Designing an antibody Fv against the S1 motif domain of Exoribonuclease 2

The target was the S1 motif domain of Exoribonuclease 2 from Yersinia pestis bv. Antiqua.

Target sequence: DTRFTAEIIDITRGGLRVRLLDNGAVAFIPAPFIHAVRDEVVCSQETGTVQIKGETVYSQSDKIEVRIAEVRMETRNVIARPV

Starting Fv, each chain numbered sequentially: VH: QVQLVQSGAEVKKPGSSVKVSCKASGYTFTSLYISWVRQAPGQGLEYLGYIAMNSGDTNYNDKFKGRVTITADKSTSTAYMELSSLRSEDTAVYYCARSPPPWGSGLFSVWGQGTMVTVSS VL: DVVMTQSPLSLPVTLGQPASISCRSSQSLLDSSGNTYFYWFQQRPGQSPRRLIYKVSNRSSGVPDRFSGSGSGTDFTLKISRVEAEDVGVYYCMQNTHTPPTFGQGTKLEIK

Computed backbone of the complex, before any changes:
């Protein structure tokens, strides 16, 4: 419901770890939430980029607007989705 | 290749509104964002706002808040920008452009061809 | 809003010679995460803008390597090592470190 501005703090093959600027909370954005066609998306920790069909759309430390998709209270995991 | 194709030129009277469309063809991103930027004759570029095509979420430049509405039709991959209460100073070429909001490496990487909106009595 | 000031506003250049365009922002464009969201665009006569450079120094796909960007903080430069006829047009800087994004007033490059 509420939009948050976050910073991309880690890019992994499985998705992005982000830090919410308002409160410092860490959330995870699974790669499928970025782009549904799996073979078109490359999340590279080595280059610190997310590419879609060869075009860089995010880089390490970029800001990104997100909504919270799920909060798992038992593990304190926060799952987010790009706006 | 993503291409952005805009609707044709419009001539409008002051006080009316205009709705410009921007169709994304070759769209392959689930997180496609469309921004709107205008350019008055002989002047620079001015940002209006964006829409996230998938979610419908918008962000507007405060200077246009209350007069600009940006919408999307996901089934046709088309974004729309409507500017109401038109004034002569709204005469400009209106561009759509691809961006991830509000920041990112893909910002304004692809532009539409532009739509001339002329506001005259 | 952040004011972006370009210099010069008009830039006549002899074919094959270098060109340099400066852009100064009214506020630092370095954010707390170390990012600088600064961009250059080219608008050829009668055409839509085209992004040349993103995040200070990265060339967009299809942009020739004779274009380069540099700078930090408040001072940024676009250089063209050898001007070609197709480079005629207006060049705009833009920042998106601070909301809303804002553009410079443009630099018109022409062949003399």
């Amino acid at each position: 419901d509420t939009r948050f501005t976050a910073e991309i703090i880690d890019i992994t093959r499985g998705g992005l770890r982000v830090r919410l600027l308002d409160n410092g909370a860490v959330a995870f954005i699974p790669a499928p939430f970025i782009h549904a066609v799996r073979d078109e998306v490359v999340c590279s920790q080595e280059t610190g980029t997310v590419q879609i069909k060869g075009e860089t759309v995010y880089s390490q430390s970029d800001k990104i607007e997100v909504r919270i998709a799920e909060v798992r209270m038992e593990t304190r995991n926060v799952i987010a989705r790009p706006v | 290749q993503v291409q952005l194709v805009q609707s044709g030129a419009e001539v409008k009277k002051p006080g009316s509104s205009v709705k410009v469309s921007c169709k994304a063809s070759g769209y392959t991103f689930t997180s496609l964002y469309i921004s709107w930027v205008r350019q008055a004759p002989g002047q620079g570029l001015e940002y209006l706002g964006y829409i996230a095509m998938n979610s419908g979420d918008t962000n507007y430049n405060d200077k246009f808040k209350g007069r600009v509405t940006i919408t999307a039709d996901k089934s046709t991959s088309t974004a729309y920008m409507e500017l109401s209460s038109l004034r002569s100073e709204d005469t400009a070429v209106y561009y759509c452009a691809r961006s991830p909001p509000p920041w990112g490496s893909g910002l304004f990487s692809v532009w539409g061809q532009g739509t001339m909106v002329t506001v005259s009595s | 809003d952040v004011v972006m000031t370009q210099s010069p506003l008009s830039l006549p250049v002899t074919l094959g010679q270098p060109a340099s365009i400066s852009c100064r922002s009214s506020q630092s464009l370095l954010d707390s995460s170390g990012n600088t969201y600064f961009y250059w665009f080219q608008q050829r006569p009668g055409q839509s803008p085209r992004r040349l450079i993103y995040k200070v120094s990265n060339r967009s796909s299809g942009v020739p390597d004779r274009f380069s960007g540099s700078g930090s903080g408040t001072d940024f430069t676009l250089k063209i090592s050898r001007v070609e006829a197709e480079d005629v047009g207006v060049y705009y800087c833009m920042q998106n470190t601070h909301t809303p994004p804002t553009f410079g007033q443009g630099t018109k490059l022409e062949i003399k």

All structures and binding outcomes here were computed, and none was measured.

1. The first change was heavy P100→Y in CDR-H3, where the proline only grazed target V57 and Y58. Predicted affinity improved, and the change was carried forward. The tyrosine packed against target V57, as did heavy S105, while heavy Y27 and T28 gained contacts with target K53 and V37, respectively. The larger ring probably covered nonpolar surface that proline could hardly reach.

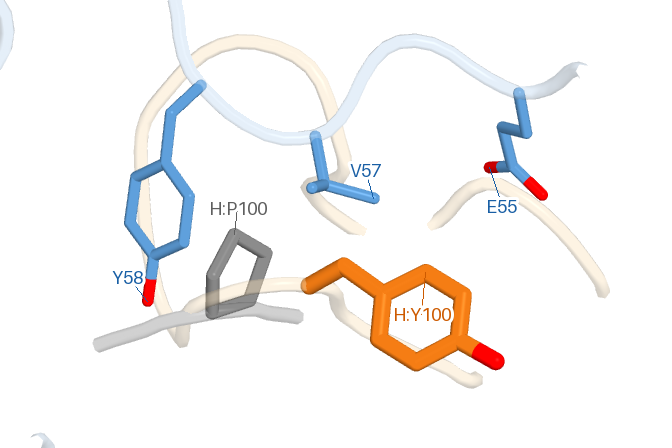
Heavy P100→Y beside target E55, V57 and Y58, with the old side chain gray, the new one orange and target residues blue. The close-ups each come from a single predicted structure, whose polar contacts are dashed; only those that persist from model to model count as bonds in the text.

2. This variant combined heavy Y27→Q, light Y37→W and light K55→Y. Heavy Y27 had lain against target I52 and K53 and hydrogen-bonded to the I52 backbone. Light Y37 had bonded to the target K63 backbone, and light K55 had formed a salt bridge with target D62. The modelled interaction was greatly weakened, and no reliable binding pose emerged. With three contacts disturbed together, none could be singled out.

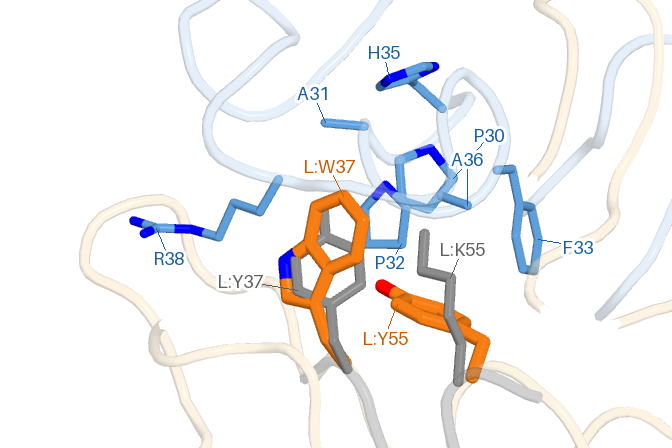
Light Y37→W and K55→Y near target P30 through A36 and R38, with the old binder overlaid on the new pose.

3. Heavy L107→P altered a CDR-H3 residue with no steady target contact. Predicted affinity held steady, and leucine stayed. Proline made no lasting contact either, which may explain the tolerance, although some CDR-H1 contacts moved from heavy Y27, T28 and S31 to F29.

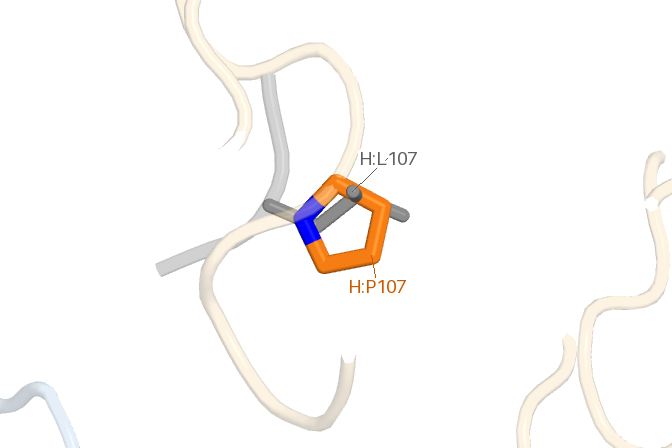
Heavy L107→P, with no target residue close enough to draw.

4. Light D31→Q replaced the CDR-L1 aspartate that formed a salt bridge with target K63. As a result, much of the predicted affinity was lost. The binder could not be placed with confidence, which suggested that a neutral amide was a poor substitute for the charge.

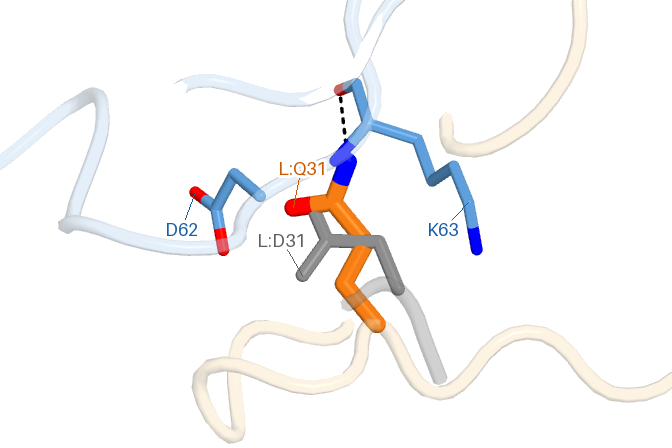
Light D31→Q near target D62 and K63, with the old binder overlaid on the new pose.

5. Light D31→Y exchanged the same partner of target K63 for an aromatic residue. The computed effect on binding was a large decrease, again without a dependable pose. A ring can lie along a lysine side chain, but here that apparently could not replace the ion pair.

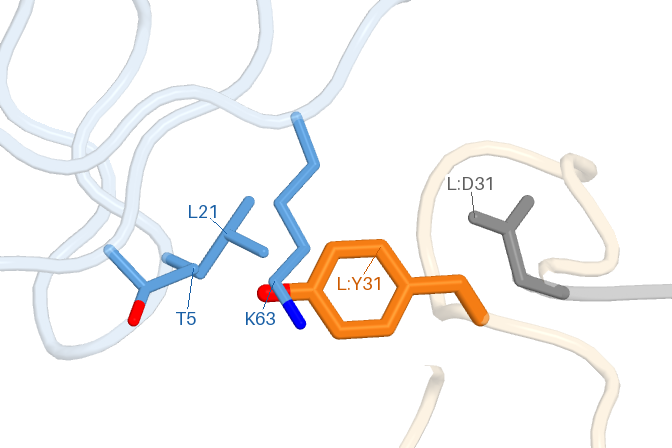
Light D31→Y with target T5, L21 and K63.

6. Heavy W103→F shrank the CDR-H3 ring resting on target K63 and E65. Predicted affinity stayed about level, and tryptophan was retained. Phenylalanine kept only the K63 contact, the pose shifted, and heavy T28 and F29 engaged target H35 as heavy S31 let go. The smaller ring seemed adequate.

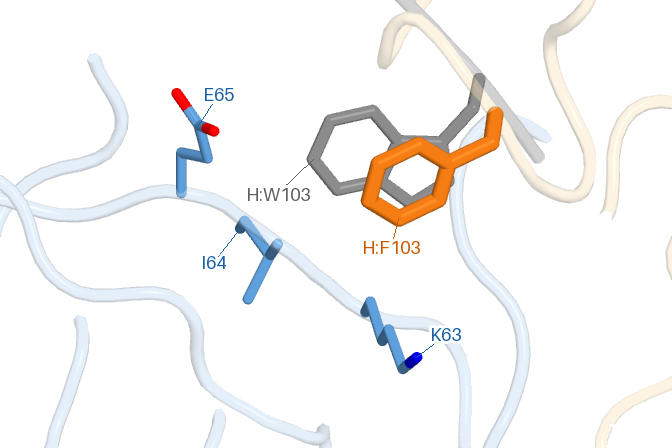
Heavy W103→F with target K63, I64 and E65.

7. Heavy N54→G, P101→T and W103→F came together. N54 had no stable contact, P101 touched target Y58, and W103 lay on target K63 and E65. The modelled interaction was preserved, leaving the best design so far unchanged. Threonine and phenylalanine kept their predecessors' partners, and glycine had none. Gains elsewhere, including a salt bridge from heavy D57 to target R3, may have offset losses in CDR-H1.

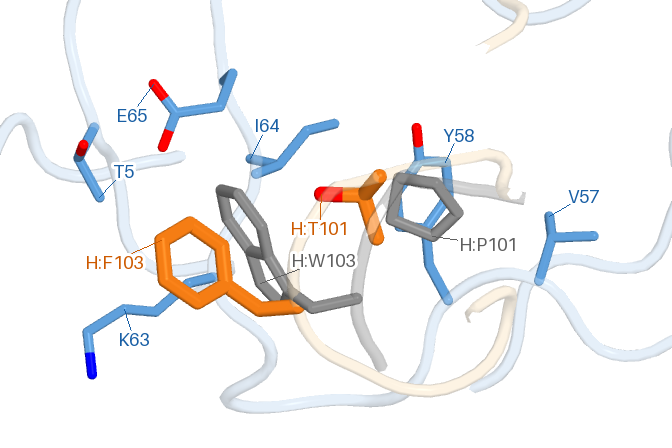
Heavy W103→F and P101→T with target V57, Y58, K63 and E65.

8. Heavy S31→L, S105→Y and S109→R replaced serines that hydrogen-bonded to target H35, S59 and E55, respectively. Heavy S105 also sat against target T56 and V57. Predicted affinity fell sharply, and the pose was too uncertain to read. Lost hydrogen bonds and crowding were both plausible causes, but no single change could be blamed.

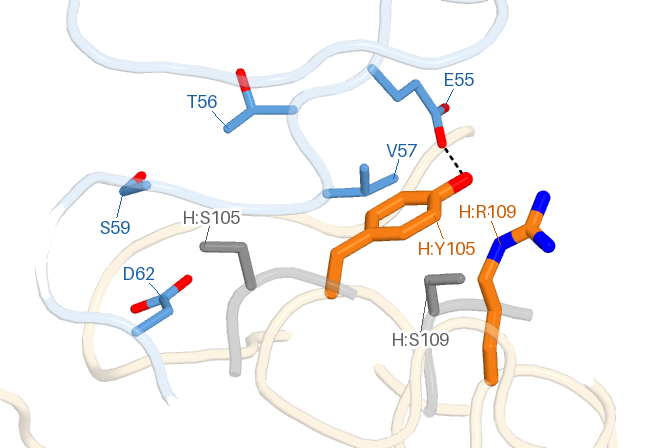
Heavy S105→Y and S109→R with target E55, T56, V57, S59 and D62.

9. Heavy W103→E put an acid in place of the ring on target K63 and E65. This cost a great deal of predicted affinity and left no trustworthy pose. Since phenylalanine had been tolerated, the site probably needed a broad nonpolar face, and target E65 may also have repelled the new charge.

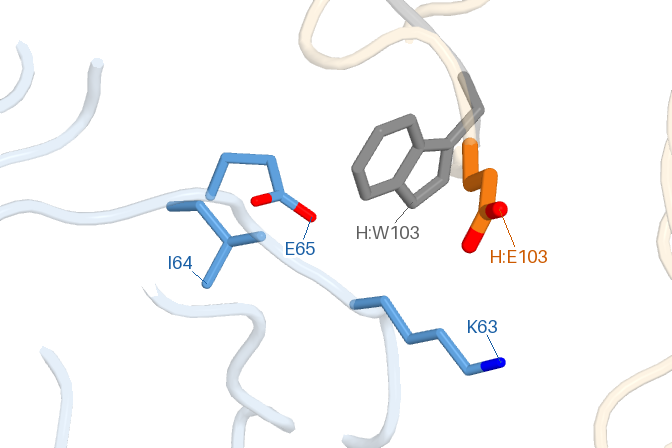
Heavy W103→E with target K63, I64 and E65.

10. This variant carried heavy Y27→W, A52→F and S109→Y. Y27 had contacted target I52 and K53, A52 had touched target V83, and S109 had bonded to target E55. The calculation returned a large decrease in binding, with no convincing pose. All three side chains grew, so crowding was possible at any of them.

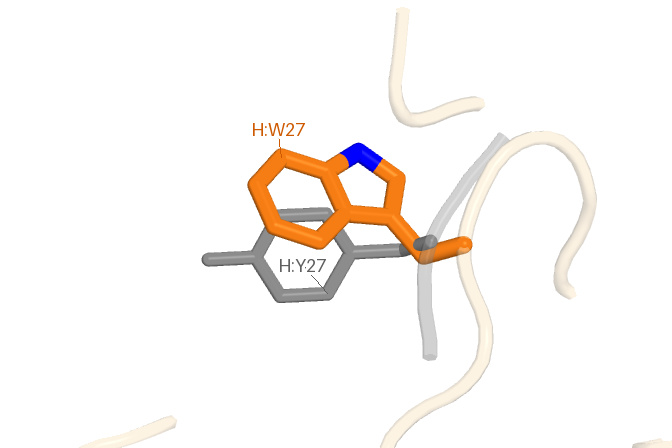
Heavy Y27→W, with the old binder overlaid on the new pose and no target residue near enough to draw.

11. Light K55→Y, now alone, replaced the CDR-L2 lysine paired with target D62. Predicted affinity declined steeply, and the binder's placement was uncertain. This change was therefore enough by itself to cause a large loss like that in variant 2, most likely by removing the salt bridge.

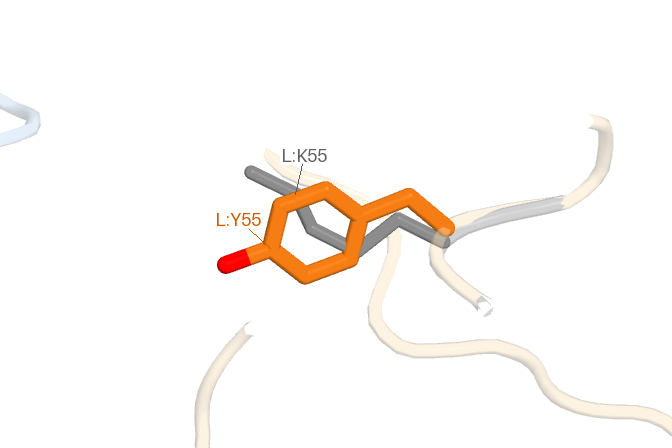
Light K55→Y, with the old binder overlaid on the new pose and no target residue within drawing range.

12. Heavy S31→F replaced the CDR-H1 hydroxyl that bonded to target H35. The modelled interaction was weakened, and new contacts could not be assigned reliably. Phenylalanine could not supply that hydrogen bond and may have been too bulky.

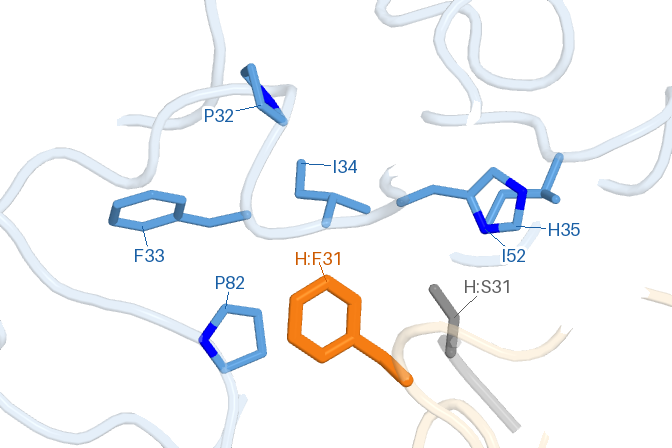
Heavy S31→F with target P32 through H35, I52 and P82.

13. Light D31→E lengthened the acid paired with target K63 by one carbon. Predicted affinity fell, though less than with glutamine or tyrosine. Glutamate kept the salt bridge and added packing on K63, but heavy S105 lost its packing on target T56 and V57, and heavy T28 left target V37. Charge seemed to matter most, with the shorter reach better suiting the rest of the interface.

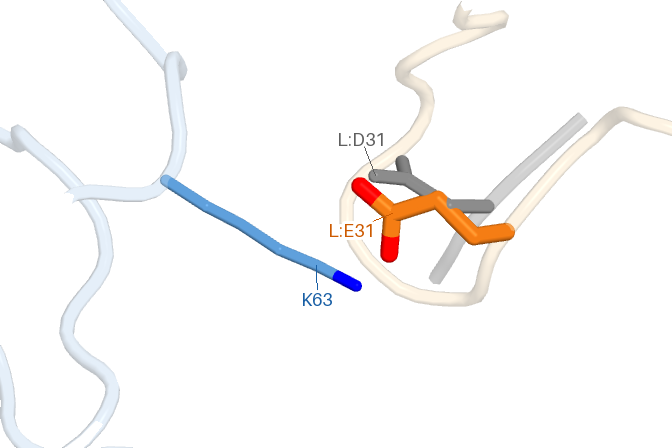
Light D31→E with target K63.

14. Heavy P101→L and L107→A were combined with light D31→S. Heavy P101 had touched target Y58, heavy L107 had no regular partner, and light D31 had paired with target K63. Much predicted affinity was lost, along with any clear pose. Removing the acid fitted the earlier losses there, although the heavy changes could have contributed.

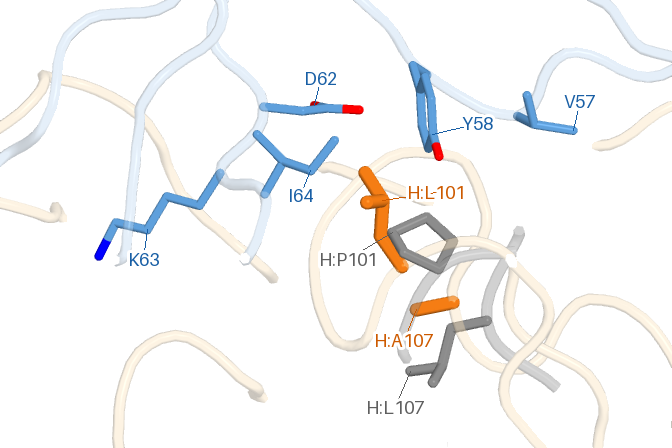
Heavy P101→L and L107→A with target V57, Y58 and D62 through I64.

15. Heavy N54→R lengthened a CDR-H2 residue that had no consistent contact with the target. The computed effect on binding was an increase, and the change joined heavy Y100 in the best design so far. Arginine hydrogen-bonded to the target I34 backbone, probably spanning a gap that neither asparagine nor glycine could cross.

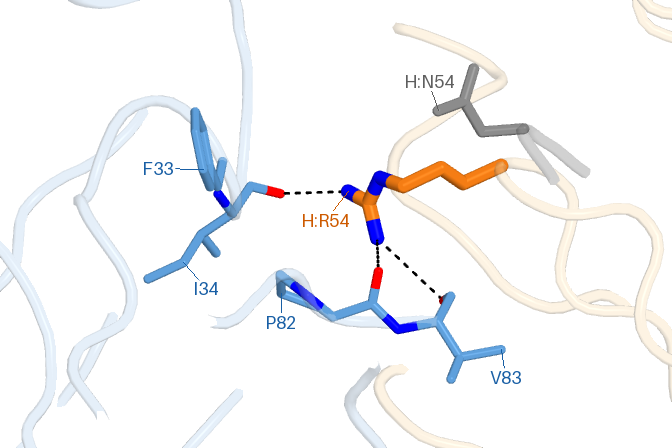
Heavy N54→R with target F33, I34, P82 and V83.

16. Next came heavy S31→N, W103→F and S105→T. In the updated design, S31 bonded to target H35, W103 covered target K63 through E65, and S105 touched target T56 and V57 while bonding to S59 and D62. Predicted affinity declined slightly. Asparagine switched to target Y58 and P82, phenylalanine lost target I64, and threonine added contacts, including target Y58. Heavy Y33 and Y50 lost their bonds to target V83 and R3, so losses may have narrowly outweighed gains.

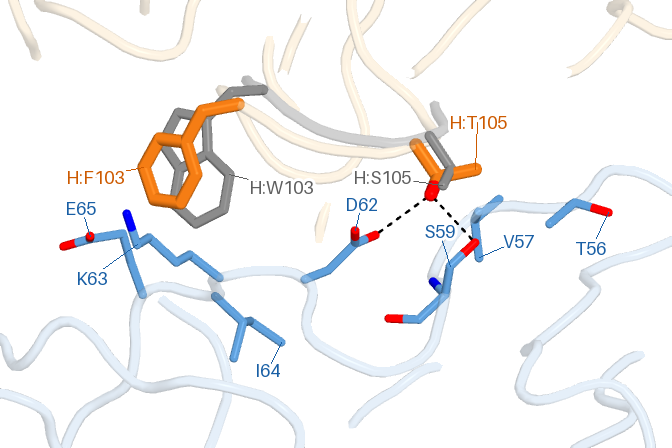
Heavy S105→T and W103→F with target T56, V57, S59 and D62 through E65.

17. Heavy W103→F was tried alone alongside heavy R54, trimming the ring on target K63, I64 and E65. The modelled interaction was preserved, and the change was not adopted. Phenylalanine held K63 and E65 but not I64, again suggesting that either aromatic residue would serve.

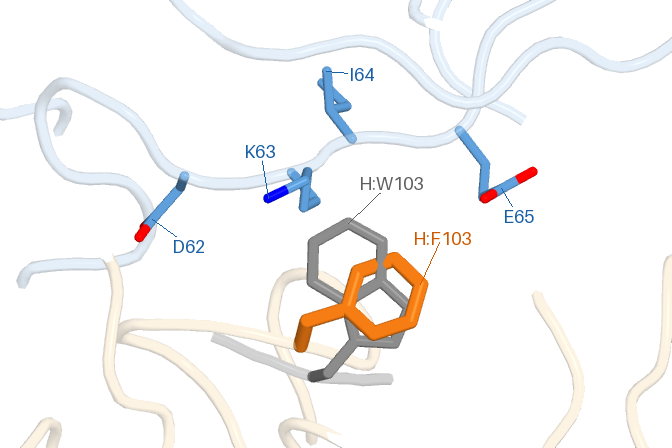
Heavy W103→F with target D62 through E65.

18. Heavy P101→T, W103→F and L107→P were combined. P101 had rested on target Y58, W103 had covered target K63 through E65, and L107 had no steady partner. Predicted affinity rose greatly, and all three changes were kept. Threonine touched target V57 as well as Y58, phenylalanine held target K63 and E65, and proline remained without a partner. Heavy Y100 gained packing on target E55, while heavy S105 lost it on target T56. These modest differences did not explain so large a gain. Each change had appeared in a neutral variant, so together they may have favored a better-fitting CDR-H3 shape.

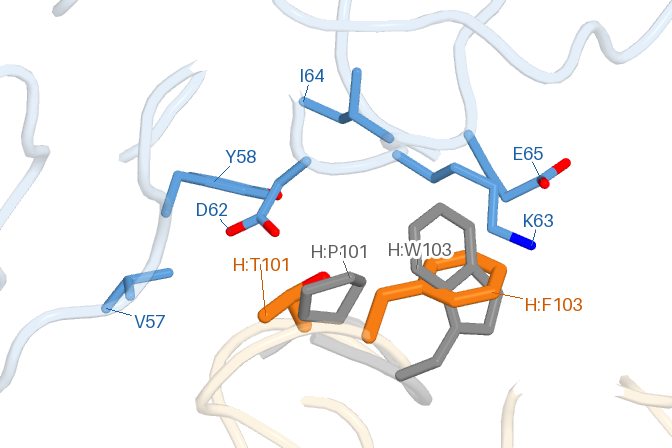
Heavy W103→F and P101→T with target V57, Y58 and D62 through E65.

Variant 18 was the best design overall, carrying heavy N54→R, P100→Y, P101→T, W103→F and L107→P with an unchanged light chain. It was predicted to bind far better than the starting Fv, with moderate confidence in the modelled interface.

Final Fv: VH: QVQLVQSGAEVKKPGSSVKVSCKASGYTFTSLYISWVRQAPGQGLEYLGYIAMRSGDTNYNDKFKGRVTITADKSTSTAYMELSSLRSEDTAVYYCARSYTPFGSGPFSVWGQGTMVTVSS VL: DVVMTQSPLSLPVTLGQPASISCRSSQSLLDSSGNTYFYWFQQRPGQSPRRLIYKVSNRSSGVPDRFSGSGSGTDFTLKISRVEAEDVGVYYCMQNTHTPPTFGQGTKLEIK

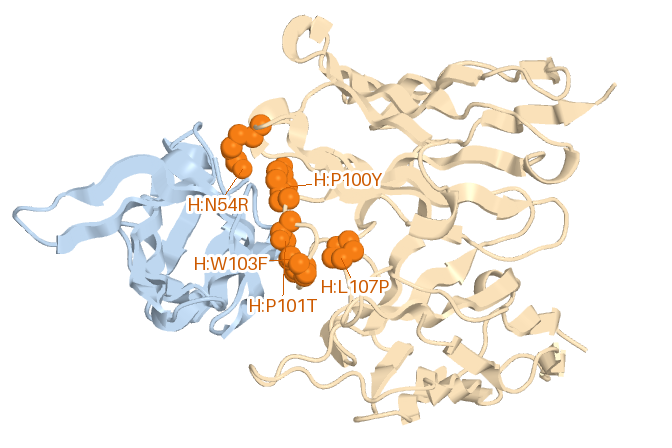
The final complex, with the target pale blue, the binder pale orange and side chains that differ from the start as orange spheres.

For this target, the predictions favored a CDR-H3 that packed along target E55 to Y58 and K63 to E65. That meant tyrosine at heavy 100 and an aromatic ring at heavy 103, best as phenylalanine together with heavy T101 and P107. They also favored a long hydrogen-bond donor at heavy 54, where arginine reached the backbones of target I34 and V83 in the final model.

Complementary charges surrounded this packing. Light K55 paired with target D62, while heavy R98 and D57, neither of which was varied, paired with target E55 and R67. Aspartate was preferred at light 31, although its salt bridge to target K63 was not among the final model's contacts.

The predictions argued against neutralizing light D31 or K55, putting an acid at heavy 103, or placing a bulky nonpolar residue at heavy 31. Small residues also looked safer at heavy 52, 105 and 109, though larger ones there were tested only in combination with other changes.